Researcher: The target is a tail assembly chaperone.

Target sequence: MNQREQSWALITLYKRLYKKRYGIDSTMNSYSAQWNFQAILKLKDLSYQQLRDVIEYYFTCDANGHSIDTFFNKYMELNRMRLDLIRDAEKRKQIMAETAERVRRMEERANNSGEAN

Starting nanobody, numbered sequentially along the chain: QVQLVESGGGLVQAGGSLRLSCAASGFTVSKVNMYWYRQAPGKEREWVAAIIRFGGSIRYADSVKGRFTISRDNAKNTVYLQMNSLKPEDTAVYYCNVDIPSDPQEIEDYWGQGTQVTVSA

A model of the two together, with the target as the first chain:
């Protein structure tokens, strides 16, 4: 997909999530939004996939009305918040893996003792 | 007629400063996104700075952040790039760029002729 097609796909995603959240169609200006999305992609501020992820993240946030204008004012902050959540989840996964390995070693020691007592 | 004319390039020693100008006609600079790009010999054109309509309005490439400043003068319909602490790596032709909606689903790119910046060691 070229940047124009990517911009329209991002608009489609936003409109779908907006309707899912509020039950009505967004009144956004699609041409202005296309222009803004193309600018973000041209600057390489975010990739197409990152923009999709940030739009999805935006609709998980407690935002007042989830307007497209607010998204364009805050998308870099939204992306930083999204990345922080991913980093925190990876840290928790690492801690769980280390805990599981400690438990496995404890079970190996118990089995290697030669007696159940 | 959309037209962009860059000026202010030249030869400067490392650590020096230059101010580039992009005089625009055929549109209003305050109503569009305006960009600076550069192209070093044998390299691809790369984005440097932008002044945009949303999201904190000004953006810089990491390689120039803290050294370059983009601004505009709405009365003169002109965008500037103040370049401080110049390095030999900043040597390039610098281009002003705008993209303008021309059709419901079309956006057209316009480029200036470029201005040469040469930074000597």
């Amino acid at each position: 997909m070229n940047q124009r097609e990517q911009s329209w796909a991002l608009i489609t995603l936003y409109k779908r999530l907006y309707k899912k959240r509020y039950g009505i169609d967004s009144t956004m200006n699609s041409y202005s939004a296309q222009w803004n999305f193309q600018a973000i992609l041209k600057l390489k501020d975010l990739s197409y996939q990152q923009l999709r992820d940030v739009i999805e993240y935006y609709f998980t946030c407690d935002a007042n009305g989830h307007s497209i204008d607010t998204f364009f004012n805050k998308y870099m902050e939204l992306n930083r918040m999204r990345l922080d959540l991913i980093r925190d989840a990876e840290k928790r996964k690492q801690i769980m893996a280390e805990t599981a390995e400690r438990v496995r070693r404890m079970e190996e020691r118990a089995n290697n003792s030669g007696e159940a007592n | 007629q959309v037209q962009l004319v860059e000026s202010g390039g030249g030869l400067v020693q490392a650590g020096g400063s230059l101010r580039l100008s992009c005089a625009a006609s055929g549109f209003t600079v305050s109503k569009v996104n305006m960009y600076w790009y550069r192209q070093a010999p044998g390299k691809e054109r790369e984005w440097v700075a932008a002044i945009i309509r949303f999201g904190g309005s000004i953006r810089y490439a990491d390689s120039v952040k803290g050294r370059f400043t983009i601004s505009r003068d709405n009365a003169k319909n002109t965008v500037y790039l103040q370049m401080n602490s110049l390095k030999p790596e900043d040597t390039a032709v610098y281009y002003c760029n705008v993209d303008i909606p021309s059709d419901p689903q079309e956006i057209e790119d316009y480029w200036g002729q470029g201005t040469q910046v040469t930074v000597s060691a």

All structures and binding outcomes here come from computation, and none is measured.

What happens with p.Phe54Val in CDR2 and p.Pro104Ser in CDR3?

Modeller: The mutant is a large predicted loss. In the starting design, Phe54 lies against target Asn36, Ala39, Ile40, Phe72 and Tyr75, while Pro104 rests on target Tyr31. The mutant has no reliable placement, so its contacts cannot explain the result. The starting design remains the baseline.

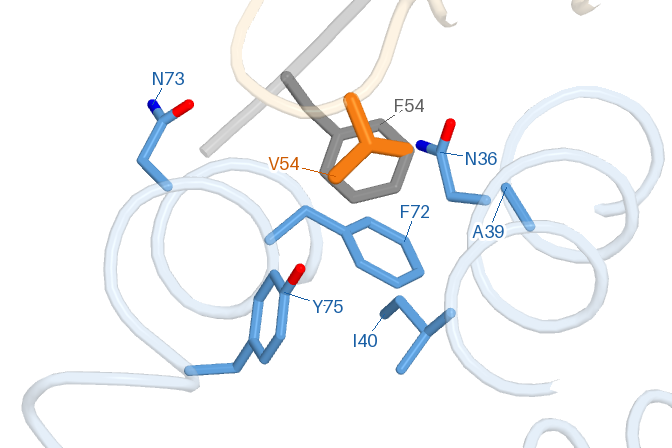
The change p.Phe54Val near target Asn36, Ile40, Phe72 and Tyr75, with the old side chain gray, the new one orange and target residues blue. In every panel, a dashed line is a polar contact in that particular model; the discussion ignores those that don't recur across predictions.

Researcher: And those same changes together with p.Pro101Leu in CDR3?

Modeller: That is superior by the score, and all three enter the baseline. Val54 keeps phenylalanine's partners except target Ala39, Ser104 has no lasting contact, and Arg59 picks up target Met76. Some binder contacts with target Leu43 and Trp8 disappear. Only Leu101 separates this mutant from the previous one, so it makes the difference in this background. Like proline, it touches target Trp35, but it may fit the indole ring better or let the loop relax.

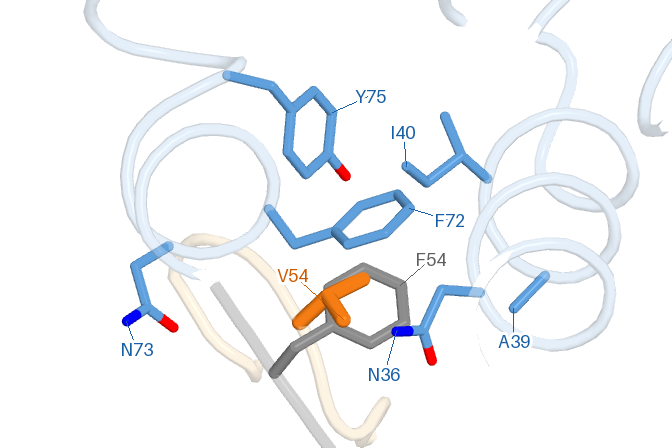
The change p.Phe54Val among target Asn36, Ala39, Ile40, Phe72 and Tyr75.

Researcher: How does p.Arg53Lys in CDR2 fare?

Modeller: It is far inferior by the score. Baseline Arg53 lies on target Trp35 and hydrogen-bonds to target Asn36, whereas the lysine mutant cannot be placed with confidence. Positive charge alone seems insufficient, perhaps because arginine's flat guanidinium group better suits an aromatic neighbour.

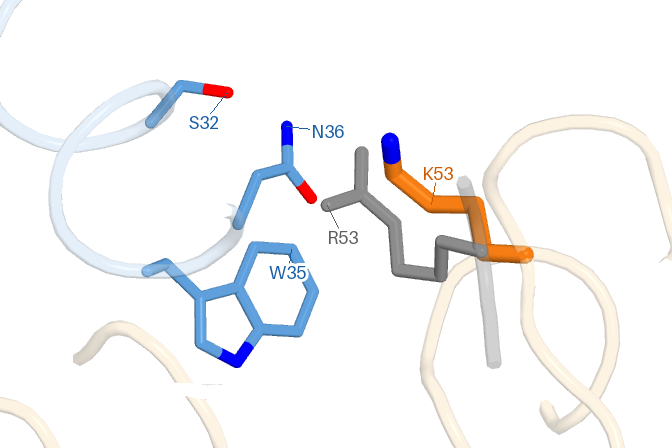
The change p.Arg53Lys beside target Ser32, Trp35 and Asn36.

Researcher: What about p.Lys31Arg in CDR1 with p.Leu101Phe?

Modeller: A large predicted loss follows. Binder Lys31 only grazes target Trp35, while Leu101 sits against it, and the mutant has no dependable binding position. A rigid phenyl ring might crowd that spot, but either change could be responsible.

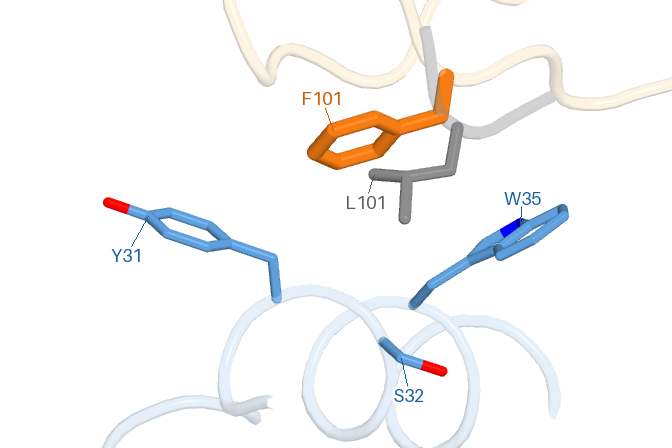
The change p.Leu101Phe, overlaid on the earlier design's pose, near target Tyr31, Ser32 and Trp35.

Researcher: Suppose we combine p.Gly55Phe in CDR2 and p.Asn97Asp in CDR3?

Modeller: By the score, that is much inferior. Gly55 makes a backbone-to-backbone hydrogen bond with target Phe72, and Asn97 hydrogen-bonds to target Lys42. Aspartate could in principle pair with that lysine, while phenylalanine adds bulk where the backbones meet. With no credible complex predicted, their effects cannot be separated.

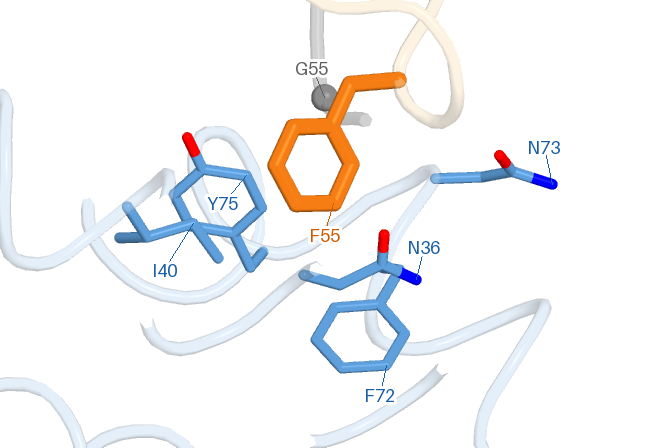
The change p.Gly55Phe, overlaid on the earlier design's pose, near target Phe72, Asn73 and Tyr75.

Researcher: What does p.Asp109Ser in CDR3 do?

Modeller: It brings a large predicted loss. Asp109 forms a salt bridge with target Lys42, and without it the nanobody's placement becomes uncertain. Serine is short and neutral, so I infer that this charge pairing helps anchor CDR3.

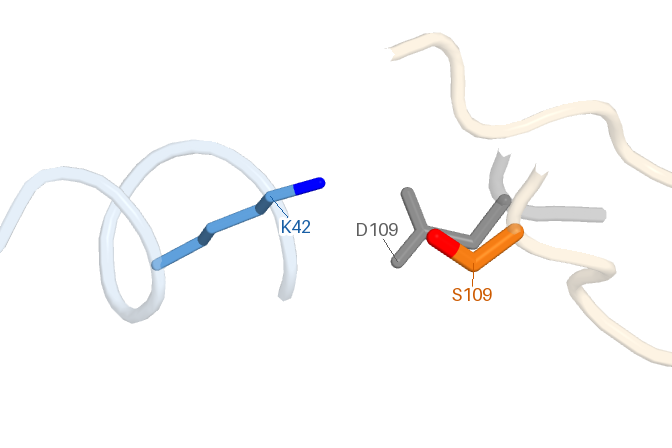
The change p.Asp109Ser beside target Lys42.

Researcher: And p.Gly55Arg on its own?

Modeller: This mutant is far inferior by the score. Glycine's backbone bond to target Phe72 gives way to a complex with no trustworthy arrangement. Such a close approach may depend on glycine's small size or its unusual backbone freedom.

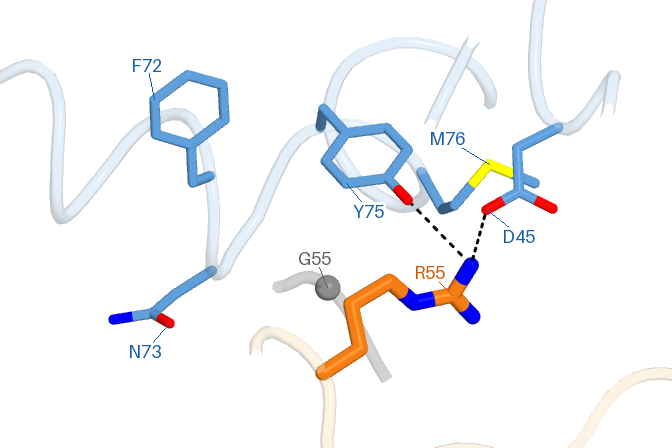
The change p.Gly55Arg near target Asp45, Phe72, Asn73, Tyr75 and Met76.

Researcher: How about p.Arg53Thr with p.Leu101Phe?

Modeller: The predicted loss is large. Both original residues touch target Trp35, and the mutant finds no convincing fit. Threonine probably lacks arginine's reach toward target Asn36. Phe101 has now appeared in two losing mutants, though never alone, so its own effect is unknown.

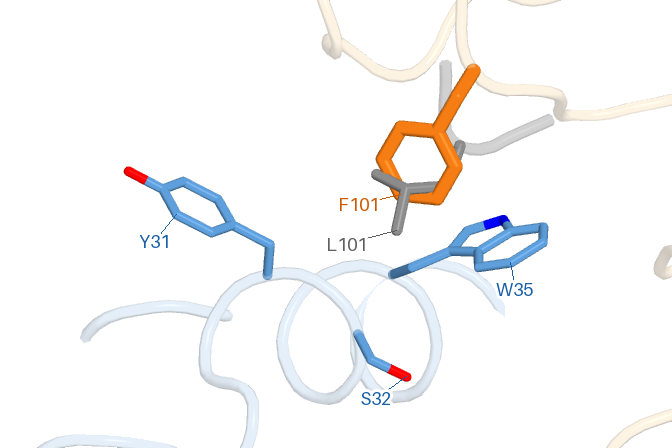
The change p.Leu101Phe, overlaid on the earlier design's pose, beside target Tyr31, Ser32 and Trp35.

Researcher: What comes of p.Arg53Phe plus p.Gln105Met in CDR3?

Modeller: The pair is much inferior by the score. Phenylalanine cannot reproduce Arg53's hydrogen bond to target Asn36, and methionine replaces a polar residue resting on target Tyr31. Nonpolar groups often suit aromatic surfaces, but no reliable complex emerges, and the baseline stands.

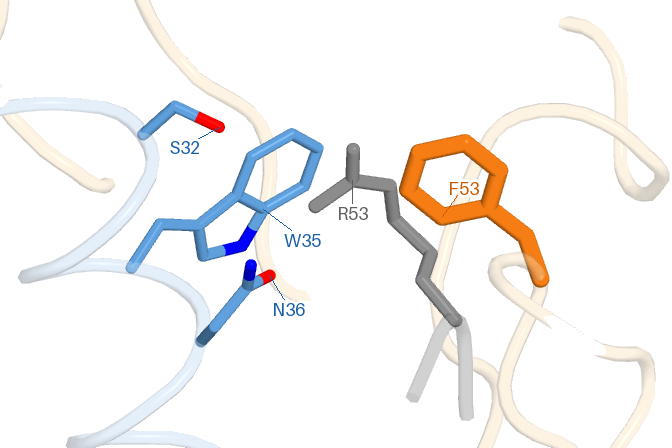
The change p.Arg53Phe, overlaid on the earlier design's pose, near target Ser32, Trp35 and Asn36.

Researcher: What is the effect of p.Val32Gly in CDR1?

Modeller: It gives a predicted gain and joins the baseline. Valine presses on target Trp35, whereas glycine hardly reaches it. Binder Asn33 now meets that ring, and binder Ala50 and Ile52 regain target Leu43, although Arg59 leaves target Met76. Removing the branched side chain may let the surrounding surface settle closer.

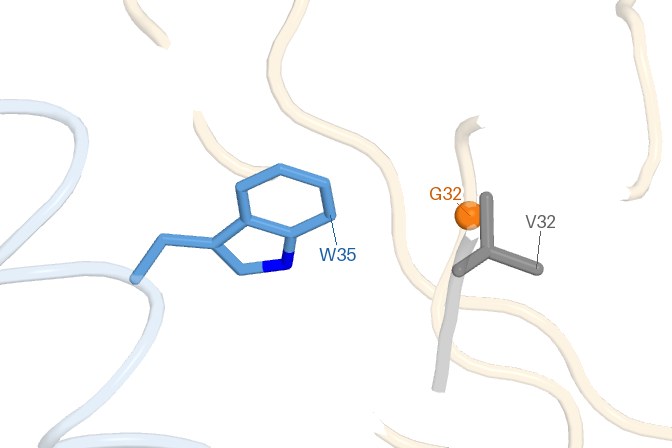
The change p.Val32Gly beside target Trp35.

Researcher: And p.Ile52Val with p.Gly56Pro, both in CDR2?

Modeller: This mutant is superior by the score, so both changes carry forward. Val52 keeps isoleucine's hydrophobic contact with target Leu43, while binder Ala50 loses its own. Neither glycine nor proline at 56 steadily touches the target. The contacts do not explain the gain; proline might stiffen the loop, but neither change is tested alone.

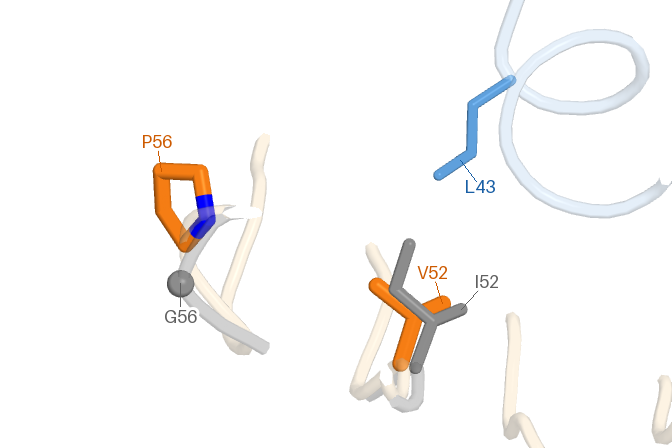
The changes p.Ile52Val and p.Gly56Pro, with target Leu43.

Researcher: How do p.Asp99Leu and p.Ile100Ala in CDR3 compare?

Modeller: Together they are a predicted loss. Asp99 hydrogen-bonds to target Trp35 and forms a salt bridge with target Lys42. Leu99 bonds to Trp35 through its backbone and lies against target Trp35, Gln38, Ala39 and Lys42, while binder position 100 stays peripheral. Other contacts form, but Val52 leaves target Leu43 and Leu101 leaves target Tyr31. The added packing may not repay the missing charge pair, though Ala100 could also contribute.

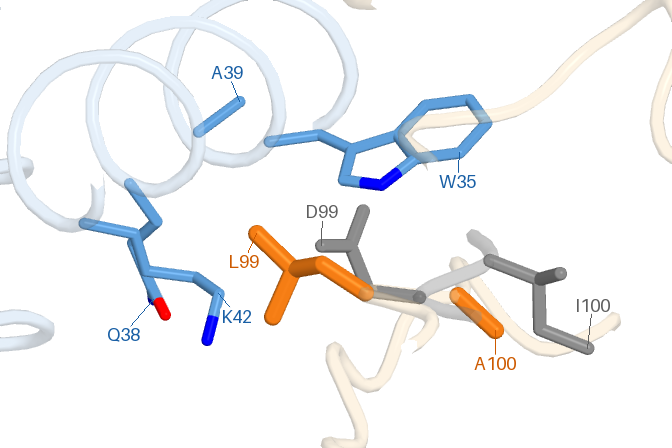
The changes p.Asp99Leu and p.Ile100Ala, with target Trp35, Gln38, Ala39 and Lys42.

Researcher: What about p.Gly55Glu?

Modeller: It is inferior by the score. Glycine's backbone bond to target Phe72 is replaced by one to target Tyr75, and Glu55 leans on target Asn73. Arg59 gains target Leu43, but Val54 loses target Tyr75. A side chain here seems to shift the loop, consistent with the arginine result.

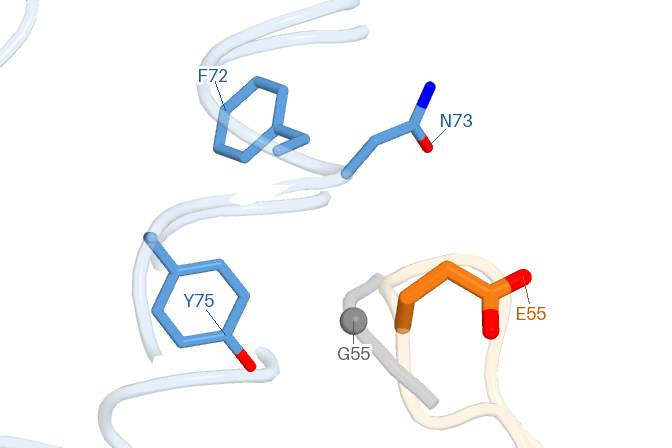
The change p.Gly55Glu beside target Phe72, Asn73 and Tyr75.

Researcher: And the combination of p.Gly32Ser, p.Val52Gly and p.Asn97Ala?

Modeller: That produces a large predicted loss. The light touch on target Trp35, the packing on target Leu43 and the hydrogen bond to target Lys42 vanish, respectively. Val54 also loses target Ile40 and Tyr75, and Arg59 loses its bond to Tyr75. New contacts from binder Ala50 and Pro56 apparently cannot compensate, and no single change can be blamed.

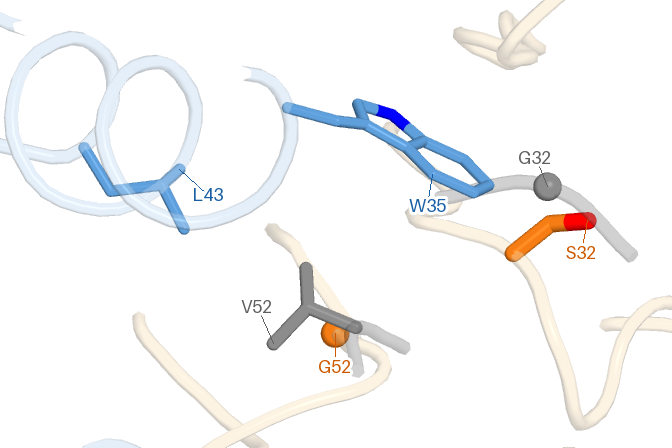
The changes p.Val52Gly and p.Gly32Ser, with target Trp35 and Leu43.

Researcher: What happens with p.Arg53Leu, p.Asp99Ala and p.Leu101Ile?

Modeller: The score rates it far inferior. All three baseline residues contact target Trp35, with Asp99 also pairing with target Lys42 and Leu101 touching target Tyr31. The mutant cannot be positioned reliably. Reshaping the tryptophan's surroundings while removing a salt bridge may be too disruptive.

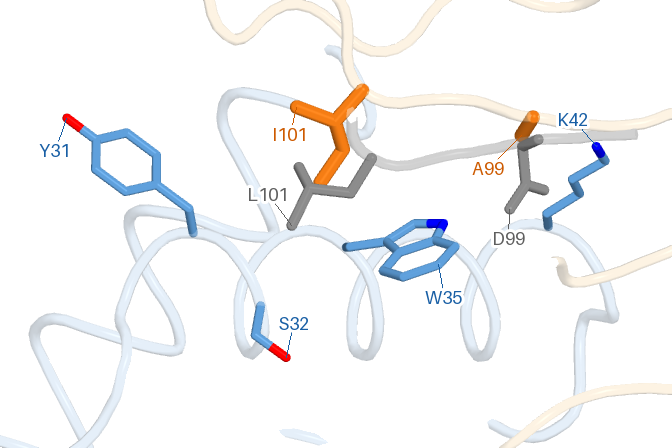
The changes p.Leu101Ile and p.Asp99Ala, overlaid on the earlier design's pose, with target Tyr31, Trp35 and Lys42.

Researcher: How does p.Arg53Trp with p.Leu101Gln fare?

Modeller: It shows a large predicted loss. Trp53 touches target Trp35 as arginine does. Gln101 retains leucine's contacts with target Tyr31 and Trp35 and adds a hydrogen bond to that tyrosine's backbone, while Asp99 loses its bond to Trp35. These small differences hardly explain the size of the drop, though burying a polar amide could be costly.

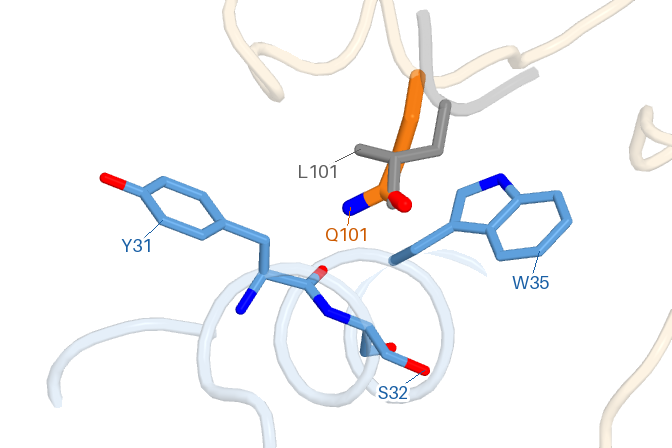
The change p.Leu101Gln beside target Tyr31, Ser32 and Trp35.

Researcher: Which design is best overall?

Modeller: The baseline carrying p.Val32Gly, p.Ile52Val, p.Phe54Val, p.Gly56Pro, p.Pro101Leu and p.Pro104Ser is far superior to the start by the score, with a confidently predicted interface.

Final sequence: QVQLVESGGGLVQAGGSLRLSCAASGFTVSKGNMYWYRQAPGKEREWVAAIVRVGPSIRYADSVKGRFTISRDNAKNTVYLQMNSLKPEDTAVYYCNVDILSDSQEIEDYWGQGTQVTVSA

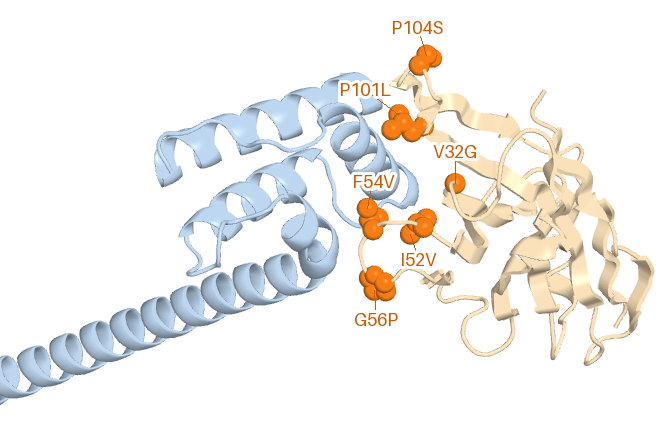
The whole final complex, with the target pale blue, the binder pale orange and side chains that differ from the start as orange spheres.

Researcher: What does this target want from a binder?

Modeller: The predictions favor surrounding helical target Trp35 with binder Asn33, Arg53, Asp99, Leu101 and Ile107, while leaving room with glycine at 32. For target Lys42, they favor acidic residues at 99 and 109, supported by Asn97's hydrogen bond.

Hydrophobic packing carries much of the rest. Binder Tyr35, Trp47 and Val52 cover target Leu43, and Val54 sits against target Ile40, Phe72 and Tyr75. Nearby, Gly55 bonds to the backbone of target Phe72, and Arg59 pairs with target Asp45.

The predictions argue against adding a side chain at 55, neutralizing the acids facing target Lys42 or replacing Arg53, even with lysine. They also favor keeping Leu101, although its replacements, like those of Asp99, only appear alongside other changes.